Side-chain swaps in a nanobody against Staphylococcus aureus ribonuclease P protein

A tyrosine on a helix of the Staphylococcus aureus ribonuclease P protein component lay where all three CDR loops of the starting nanobody met. The structures were computed, and every effect on binding was estimated from them rather than measured.

Target sequence: MLLEKAYRIKKNADFQRIYKKGHSVANRQFVVYTCNNKEIDHFRLGISVSKKLGNAVLRNKIKRAIRENFKVHKSHILAKDIIVIARQPAKDMTTLQIQNSLEHVLKIAKVFNKKSK

Starting nanobody: EVQLLESGGGEVQPGGSLRLSCAASGFKLSLYIQSWYRQAPGKQREWVSTIYNPEIKEYAESVKGRFTISRDNAKNTLYLQMSSLRAEDTAVYYCAKDYFNFDYDDDDDDDYWGQGTLVTVKP

The predicted pose of the binder on its target:
């Protein structure tokens, strides 16, 4: 993981708040929750990949792909709390397919800076 | 203490319907992800359906169009409405509470389900 600690959602209570109250967007492979947070000037990212989805190798592949996507777009992501949840179909994807699905769902979730098309 | 109590199983004829319930205590359904799983005799447990806030639903291909997951947050109860039942649907059905698996730490084994409820579809 190469994102700084300030970019992480680490507390269960924060996850639960965003999950309960956040705006949700989904594609087949991911669900994304977003909340405005007036206390931050950059995004915070939480990642959930259930142990029921697969073994540690598979889960780490998905987690790494999500982290890398956010790292690449770090300066173009709005200052929001963002949770990414992997759905069951994500278990069957290659790393490239994961990246493409993330780009798709994050565009639908409107988390990218408007001046970046 | 977290508890999940499945009920509503039984014997049905092919083509029949059953509604399974899962009463949850010790946590609020609206704060977690819930799923149904099943285990047929001699087989590994398989995923059936998942529900996410507010009402995002997902189904295994084998049950899509025949099963409906739902929940009642006021009653803290998860449901699985099963219709057009087939012999291959015979299994013990489990509801499960899914935990937020934090990116940087693996949580302890925090996946909960009860003893399950048996569904038997007669030949």
């Amino acid at each position: 993981m190469l994102l700084e600690k300030a970019y992480r959602i680490k507390k269960n209570a924060d996850f639960q708040r965003i999950y309960k109250k956040g705006h949700s967007v989904a594609n087949r492979q991911f669900v994304v929750y977003t909340c405005n947070n007036k206390e931050i000037d950059h995004f915070r990212l939480g990642i959930s990949v259930s142990k029921k989805l697969g073994n540690a190798v598979l889960r780490n592949k998905i987690k790494r792909a999500i982290r890398e996507n956010f790292k690449v777009h770090k300066s173009h992501i709005l200052a929001k709390d963002i949770i990414v949840i992997a759905r069951q179909p994500a278990k069957d994807m290659t790393t490239l397919q994961i990246q493409n699905s993330l780009e798709h769902v994050l565009k639908i979730a409107k988390v990218f800076n408007k001046k970046s098309k | 203490e977290v508890q999940l109590l499945e009920s509503g199983g039984g014997e049905v004829q092919p083509g029949g319907s059953l509604r399974l319930s899962c009463a949850a205590s010790g946590f609020k359904l609206s704060l977690y992800i819930q799923s149904w799983y099943r285990q047929a005799p001699g087989k590994q447990r398989e995923w059936v359906s998942t529900i996410y806030n507010p009402e995002i639903k997902e189904y295994a291909e084998s049950v899509k169009g025949r099963f409906t997951i739902s929940r009642d947050n006021a009653k803290n109860t998860l449901y699985l409405q099963m219709s057009s039942l087939r012999a291959e649907d015979t299994a013990v059905y489990y509801c499960a509470k899914d935990y937020f698996n934090f990116d940087y730490d693996d949580d302890d084994d925090d996946d909960y389900w009860g003893q399950g409820t048996l569904v038997t579809v007669k030949p």

That tyrosine was target Y19, with F15 and I85 nearby and lysines and arginines around the site. Residues are numbered sequentially along each chain, not by an antibody scheme. Each step made one or more swaps in the best binder so far, called the running best.

The first step, D98Q+Y104W, was slightly disfavored by the calculation. In CDR3, Q98 kept the hydrogen bond to target S50 but lost the salt bridge to K52. W104 reached beyond target R8 to L3, L45 and R67. The lost charge pair may have outweighed this wider packing, but the two effects were not separated.

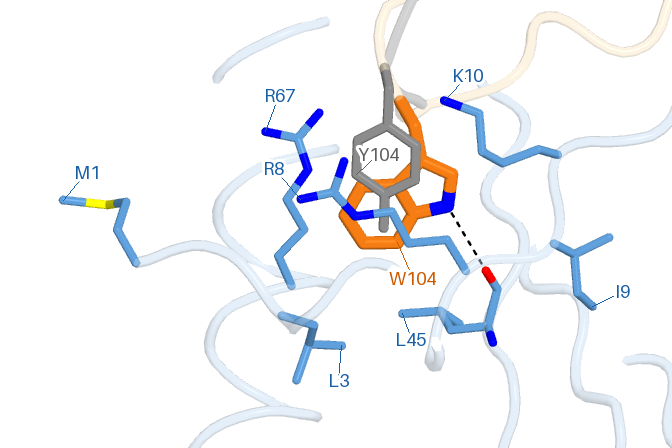
Binder Y104W near target L3, R8, L45 and R67, with the old side chain gray, the new one orange and target residues blue. Only one of the repeated predictions is pictured each time, with dashes for its possible hydrogen bonds; only those that persist from model to model count as bonds in the text.

D107Q left predicted affinity about the same. This CDR3 position gave up a backbone hydrogen bond to target K51 and found no lasting partner, while binder Y37 gained a hydrogen bond to target Q88. The starting design remained the running best.

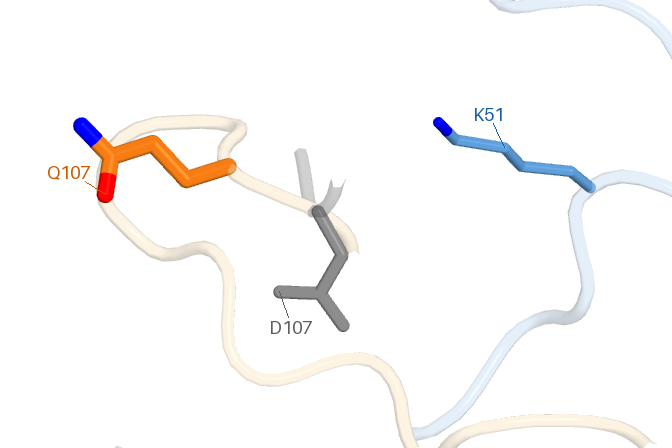
Binder D107Q beside target K51.

With N101D+F102T, predicted affinity fell sharply, and the pair was discarded. D101 traded a hydrogen bond to the backbone of target V49 for salt bridges with R59 and K63. The smaller T102 still touched target F15 but no longer K10, K11 or N12. CDR1 also lost contacts with target Y19 and K20, suggesting that these CDR3 changes disturbed the fit elsewhere.

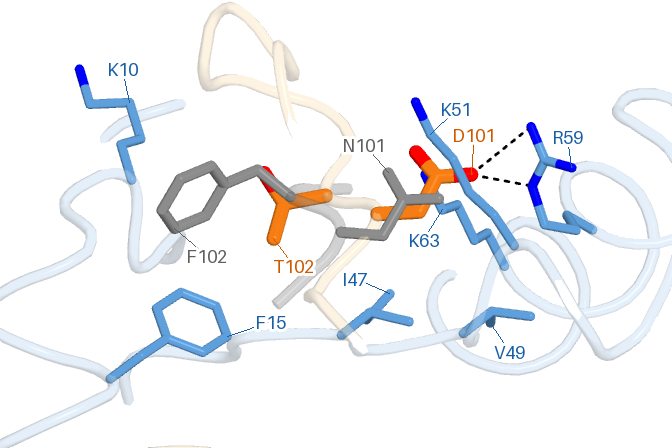
Binder N101D+F102T among target K10, F15, V49, R59 and K63.

N53S, in CDR2, was computed to be strongly unfavorable. The asparagine had rested against target Y19 and made backbone hydrogen bonds with Y19 and Y33, whereas serine only grazed S24 and Y33. Binder Y52 picked up backbone bonds to both tyrosines, apparently without compensating. Serine was probably too short to hold this position against Y19, and N53 stayed.

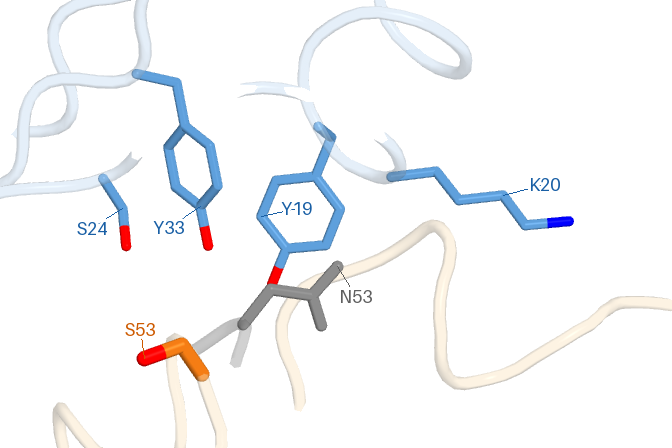
Binder N53S with target Y19, K20, S24 and Y33.

Predicted affinity rose with F100W, which became the running best. The CDR3 phenylalanine had lain against target F15, Q16 and Y19. Tryptophan kept F15 and Y19 and exchanged Q16 for S48 and I85, while binder Y32 gained a hydrogen bond to target N12. The larger ring plausibly filled more of the largely hydrophobic space between helix and strands.

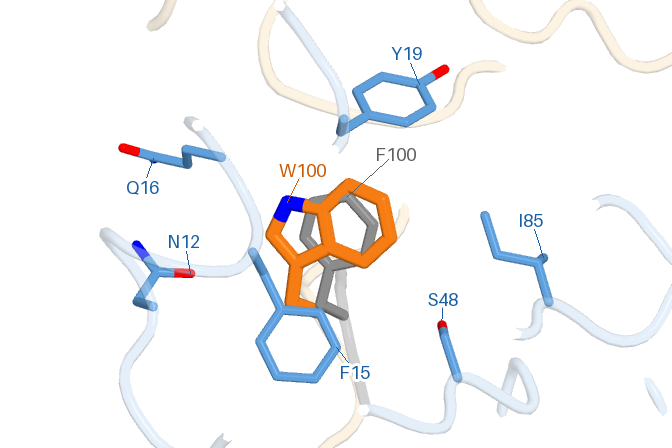
Binder F100W among target F15, Q16, Y19, S48 and I85.

N53Y made no appreciable difference to the calculation and was not kept. Tyrosine preserved the backbone hydrogen bonds to target Y19 and Y33 and leaned on Y19 and K20. Together with the serine result, this suggested that the position could accept quite different side chains if those bonds and the Y19 packing survived.

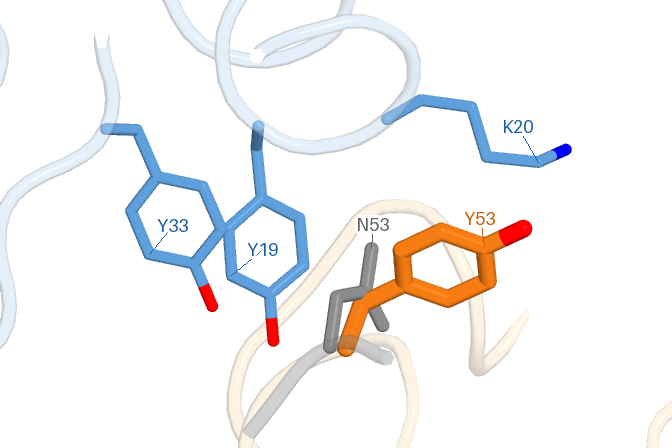
Binder N53Y beside target Y19, K20 and Y33.

The calculation slightly favored F102T, and it joined W100 in the running best. Aromatic packing against target K10, K11 and F15 gave way to hydrogen bonds with the I47 backbone and with K63, although binder N101 lost its bond to target V49. A small polar residue may have suited the exposed backbone here a little better.

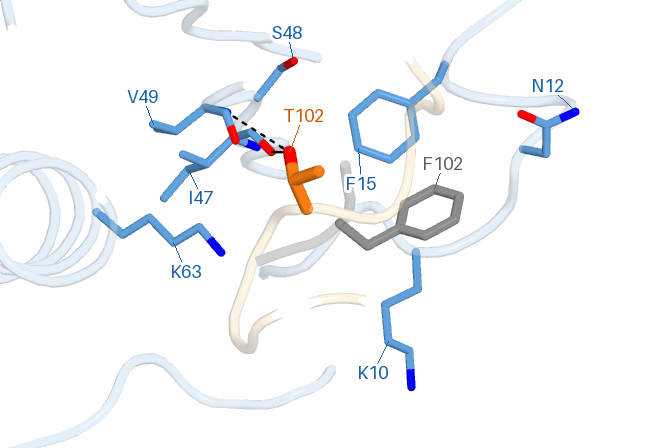
Binder F102T with target K10, F15, I47 and K63.

Adding N101D made predicted affinity fall steeply, so the swap was dropped. N101 by now only brushed target K10, and aspartate formed a salt bridge with K63. Meanwhile, binder L31 and Y32 lost contacts with target K20, N12 and Q16. As in the earlier paired step, which also carried T102, the new charge pair seemed to come at the expense of CDR1's hold on the helix.

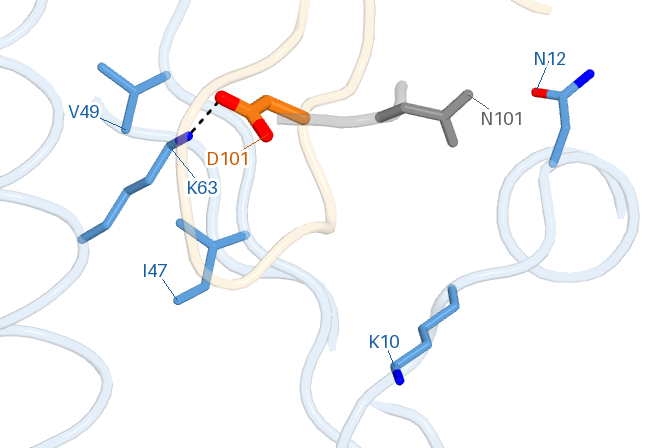
Binder N101D near target K10, N12 and K63.

I33P+D98R was computed to be roughly neutral and was not carried forward. In CDR1, proline kept the isoleucine's contact with target Y19 but not with I85. R98 hydrogen-bonded to target S48 in place of the aspartate's links to S50 and K52. Either both swaps mattered little or their effects cancelled.

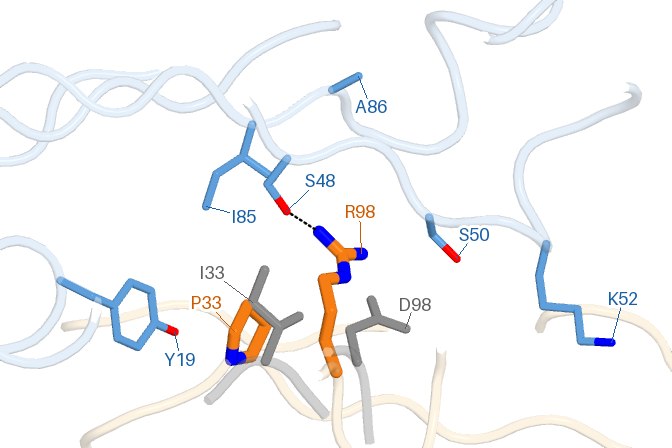
Binder I33P+D98R with target Y19, S48, S50, K52 and I85.

Predicted affinity held level with K57T, leaving the running best unchanged. The CDR2 lysine had scarcely reached target R87, and threonine made a backbone hydrogen bond to it. Removing a positive charge near an arginine might be expected to help, but no clear benefit appeared.

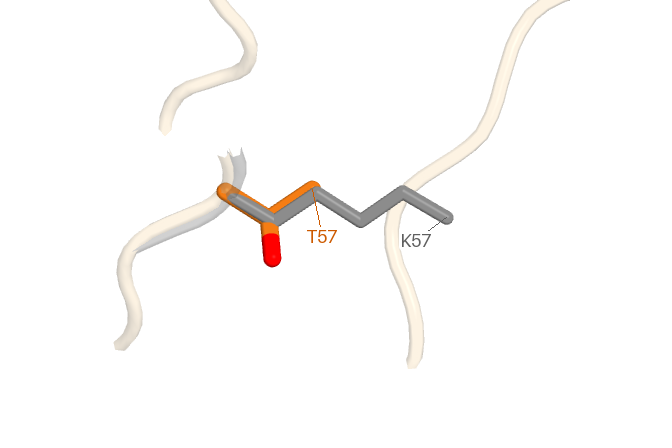
Binder K57T, with no target residue close enough to be drawn.

D103G+Y104D was neither favored nor disfavored by the calculation and was set aside. The old CDR3 residues had only glancing contact with target R8 and, for Y104, R67. Their replacements had no steady partners, so this stretch appeared to contribute little at this stage.

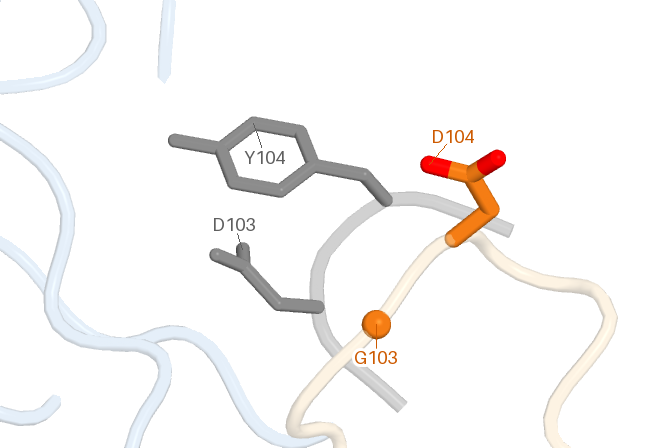
Binder D103G+Y104D, with the old binder laid onto the new pose and no target residue near enough to draw.

S30D, in CDR1, produced no clear change in predicted affinity and was not retained. Serine had sat at the edge of target Y19 and K20, and aspartate formed a salt bridge with K20. The cost of drawing both charges out of water may have offset their attraction.

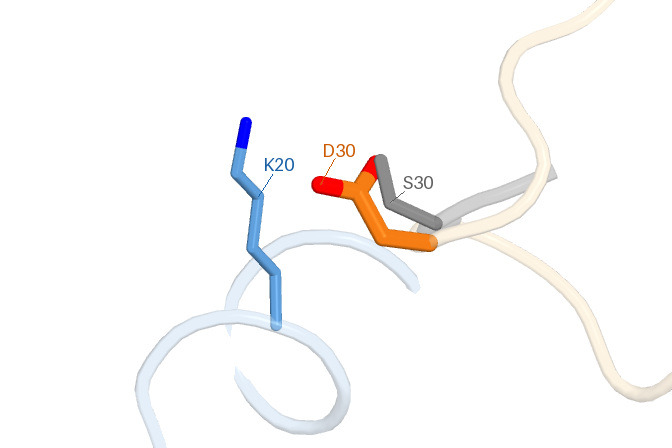
Binder S30D beside target K20.

Y104D alone was computed to be about neutral, and the tyrosine stayed. Its faint contacts with target R8 and R67 vanished, while neighboring binder D103 gained a salt bridge to target K10. The ring again looked dispensable.

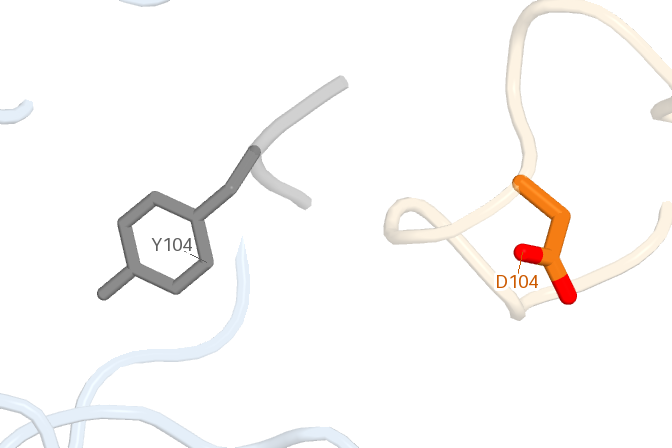
Binder Y104D, with the old binder overlaid on the new pose and no target residue within drawing range.

K57T+D98R was computed to be slightly favorable and became the running best. T57 again made its backbone hydrogen bond to target R87. R98 gave up the aspartate's salt bridge with target K52, but hydrogen-bonded to S48 and lay against S50. Because K57T alone had been neutral, the small gain probably required arginine, though whether it also required T57 was not established.

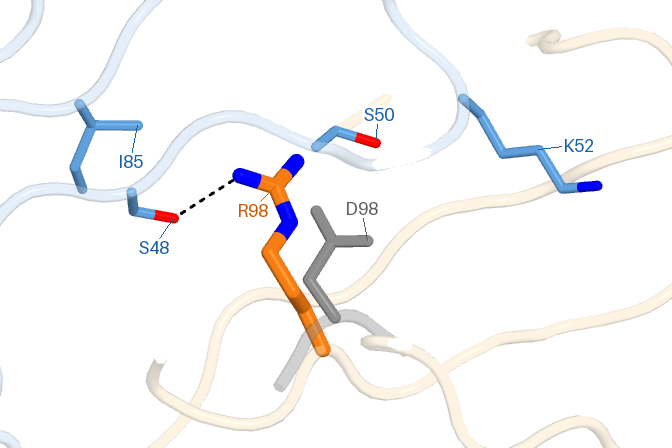
Binder D98R among target S48, S50, K52 and I85.

The best design overall thus carried K57T+D98R+F100W+F102T. Its predicted affinity was far above that of the start, and its interface was modelled with confidence.

Final nanobody: EVQLLESGGGEVQPGGSLRLSCAASGFKLSLYIQSWYRQAPGKQREWVSTIYNPEITEYAESVKGRFTISRDNAKNTLYLQMSSLRAEDTAVYYCAKRYWNTDYDDDDDDDYWGQGTLVTVKP

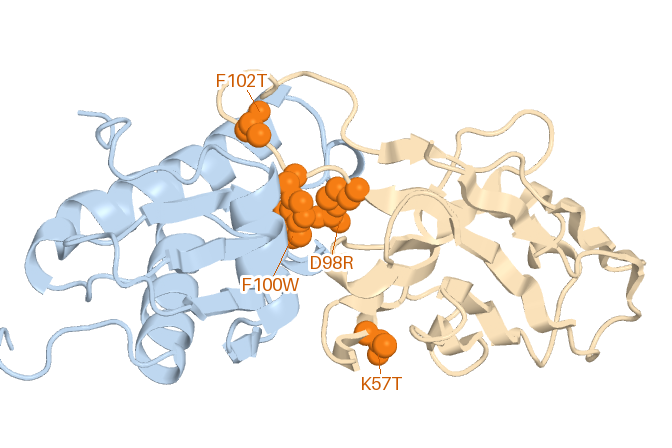
The whole final complex, with the target pale blue, the binder pale orange and side chains that differ from the start as orange spheres.

The predictions favored a binder that covered target F15, Y19 and I85, with tryptophan at binder position 100 giving the clearest single gain. Position 53 appeared to need a residue that packed against target Y19 and preserved the backbone bonds to Y19 and Y33, as asparagine and tyrosine did. Smaller gains came from threonine at 102, which in the final model simply rested against target K10, and from arginine at 98 paired with threonine at 57. Around these, binder L31, Y32 and I33 held the Y19 helix, Y52 and I56 covered target V31, E58 paired with target R87, and framework aromatics met target K52 and Q88, although most of those positions were never varied.

The calculation disfavored serine at 53 and aspartate at 101 most strongly. Despite the many basic residues at the site, added negative charge brought no predicted gain at 30 or 104, and the salt bridge from 101 was a poor trade for CDR1's contacts with the helix.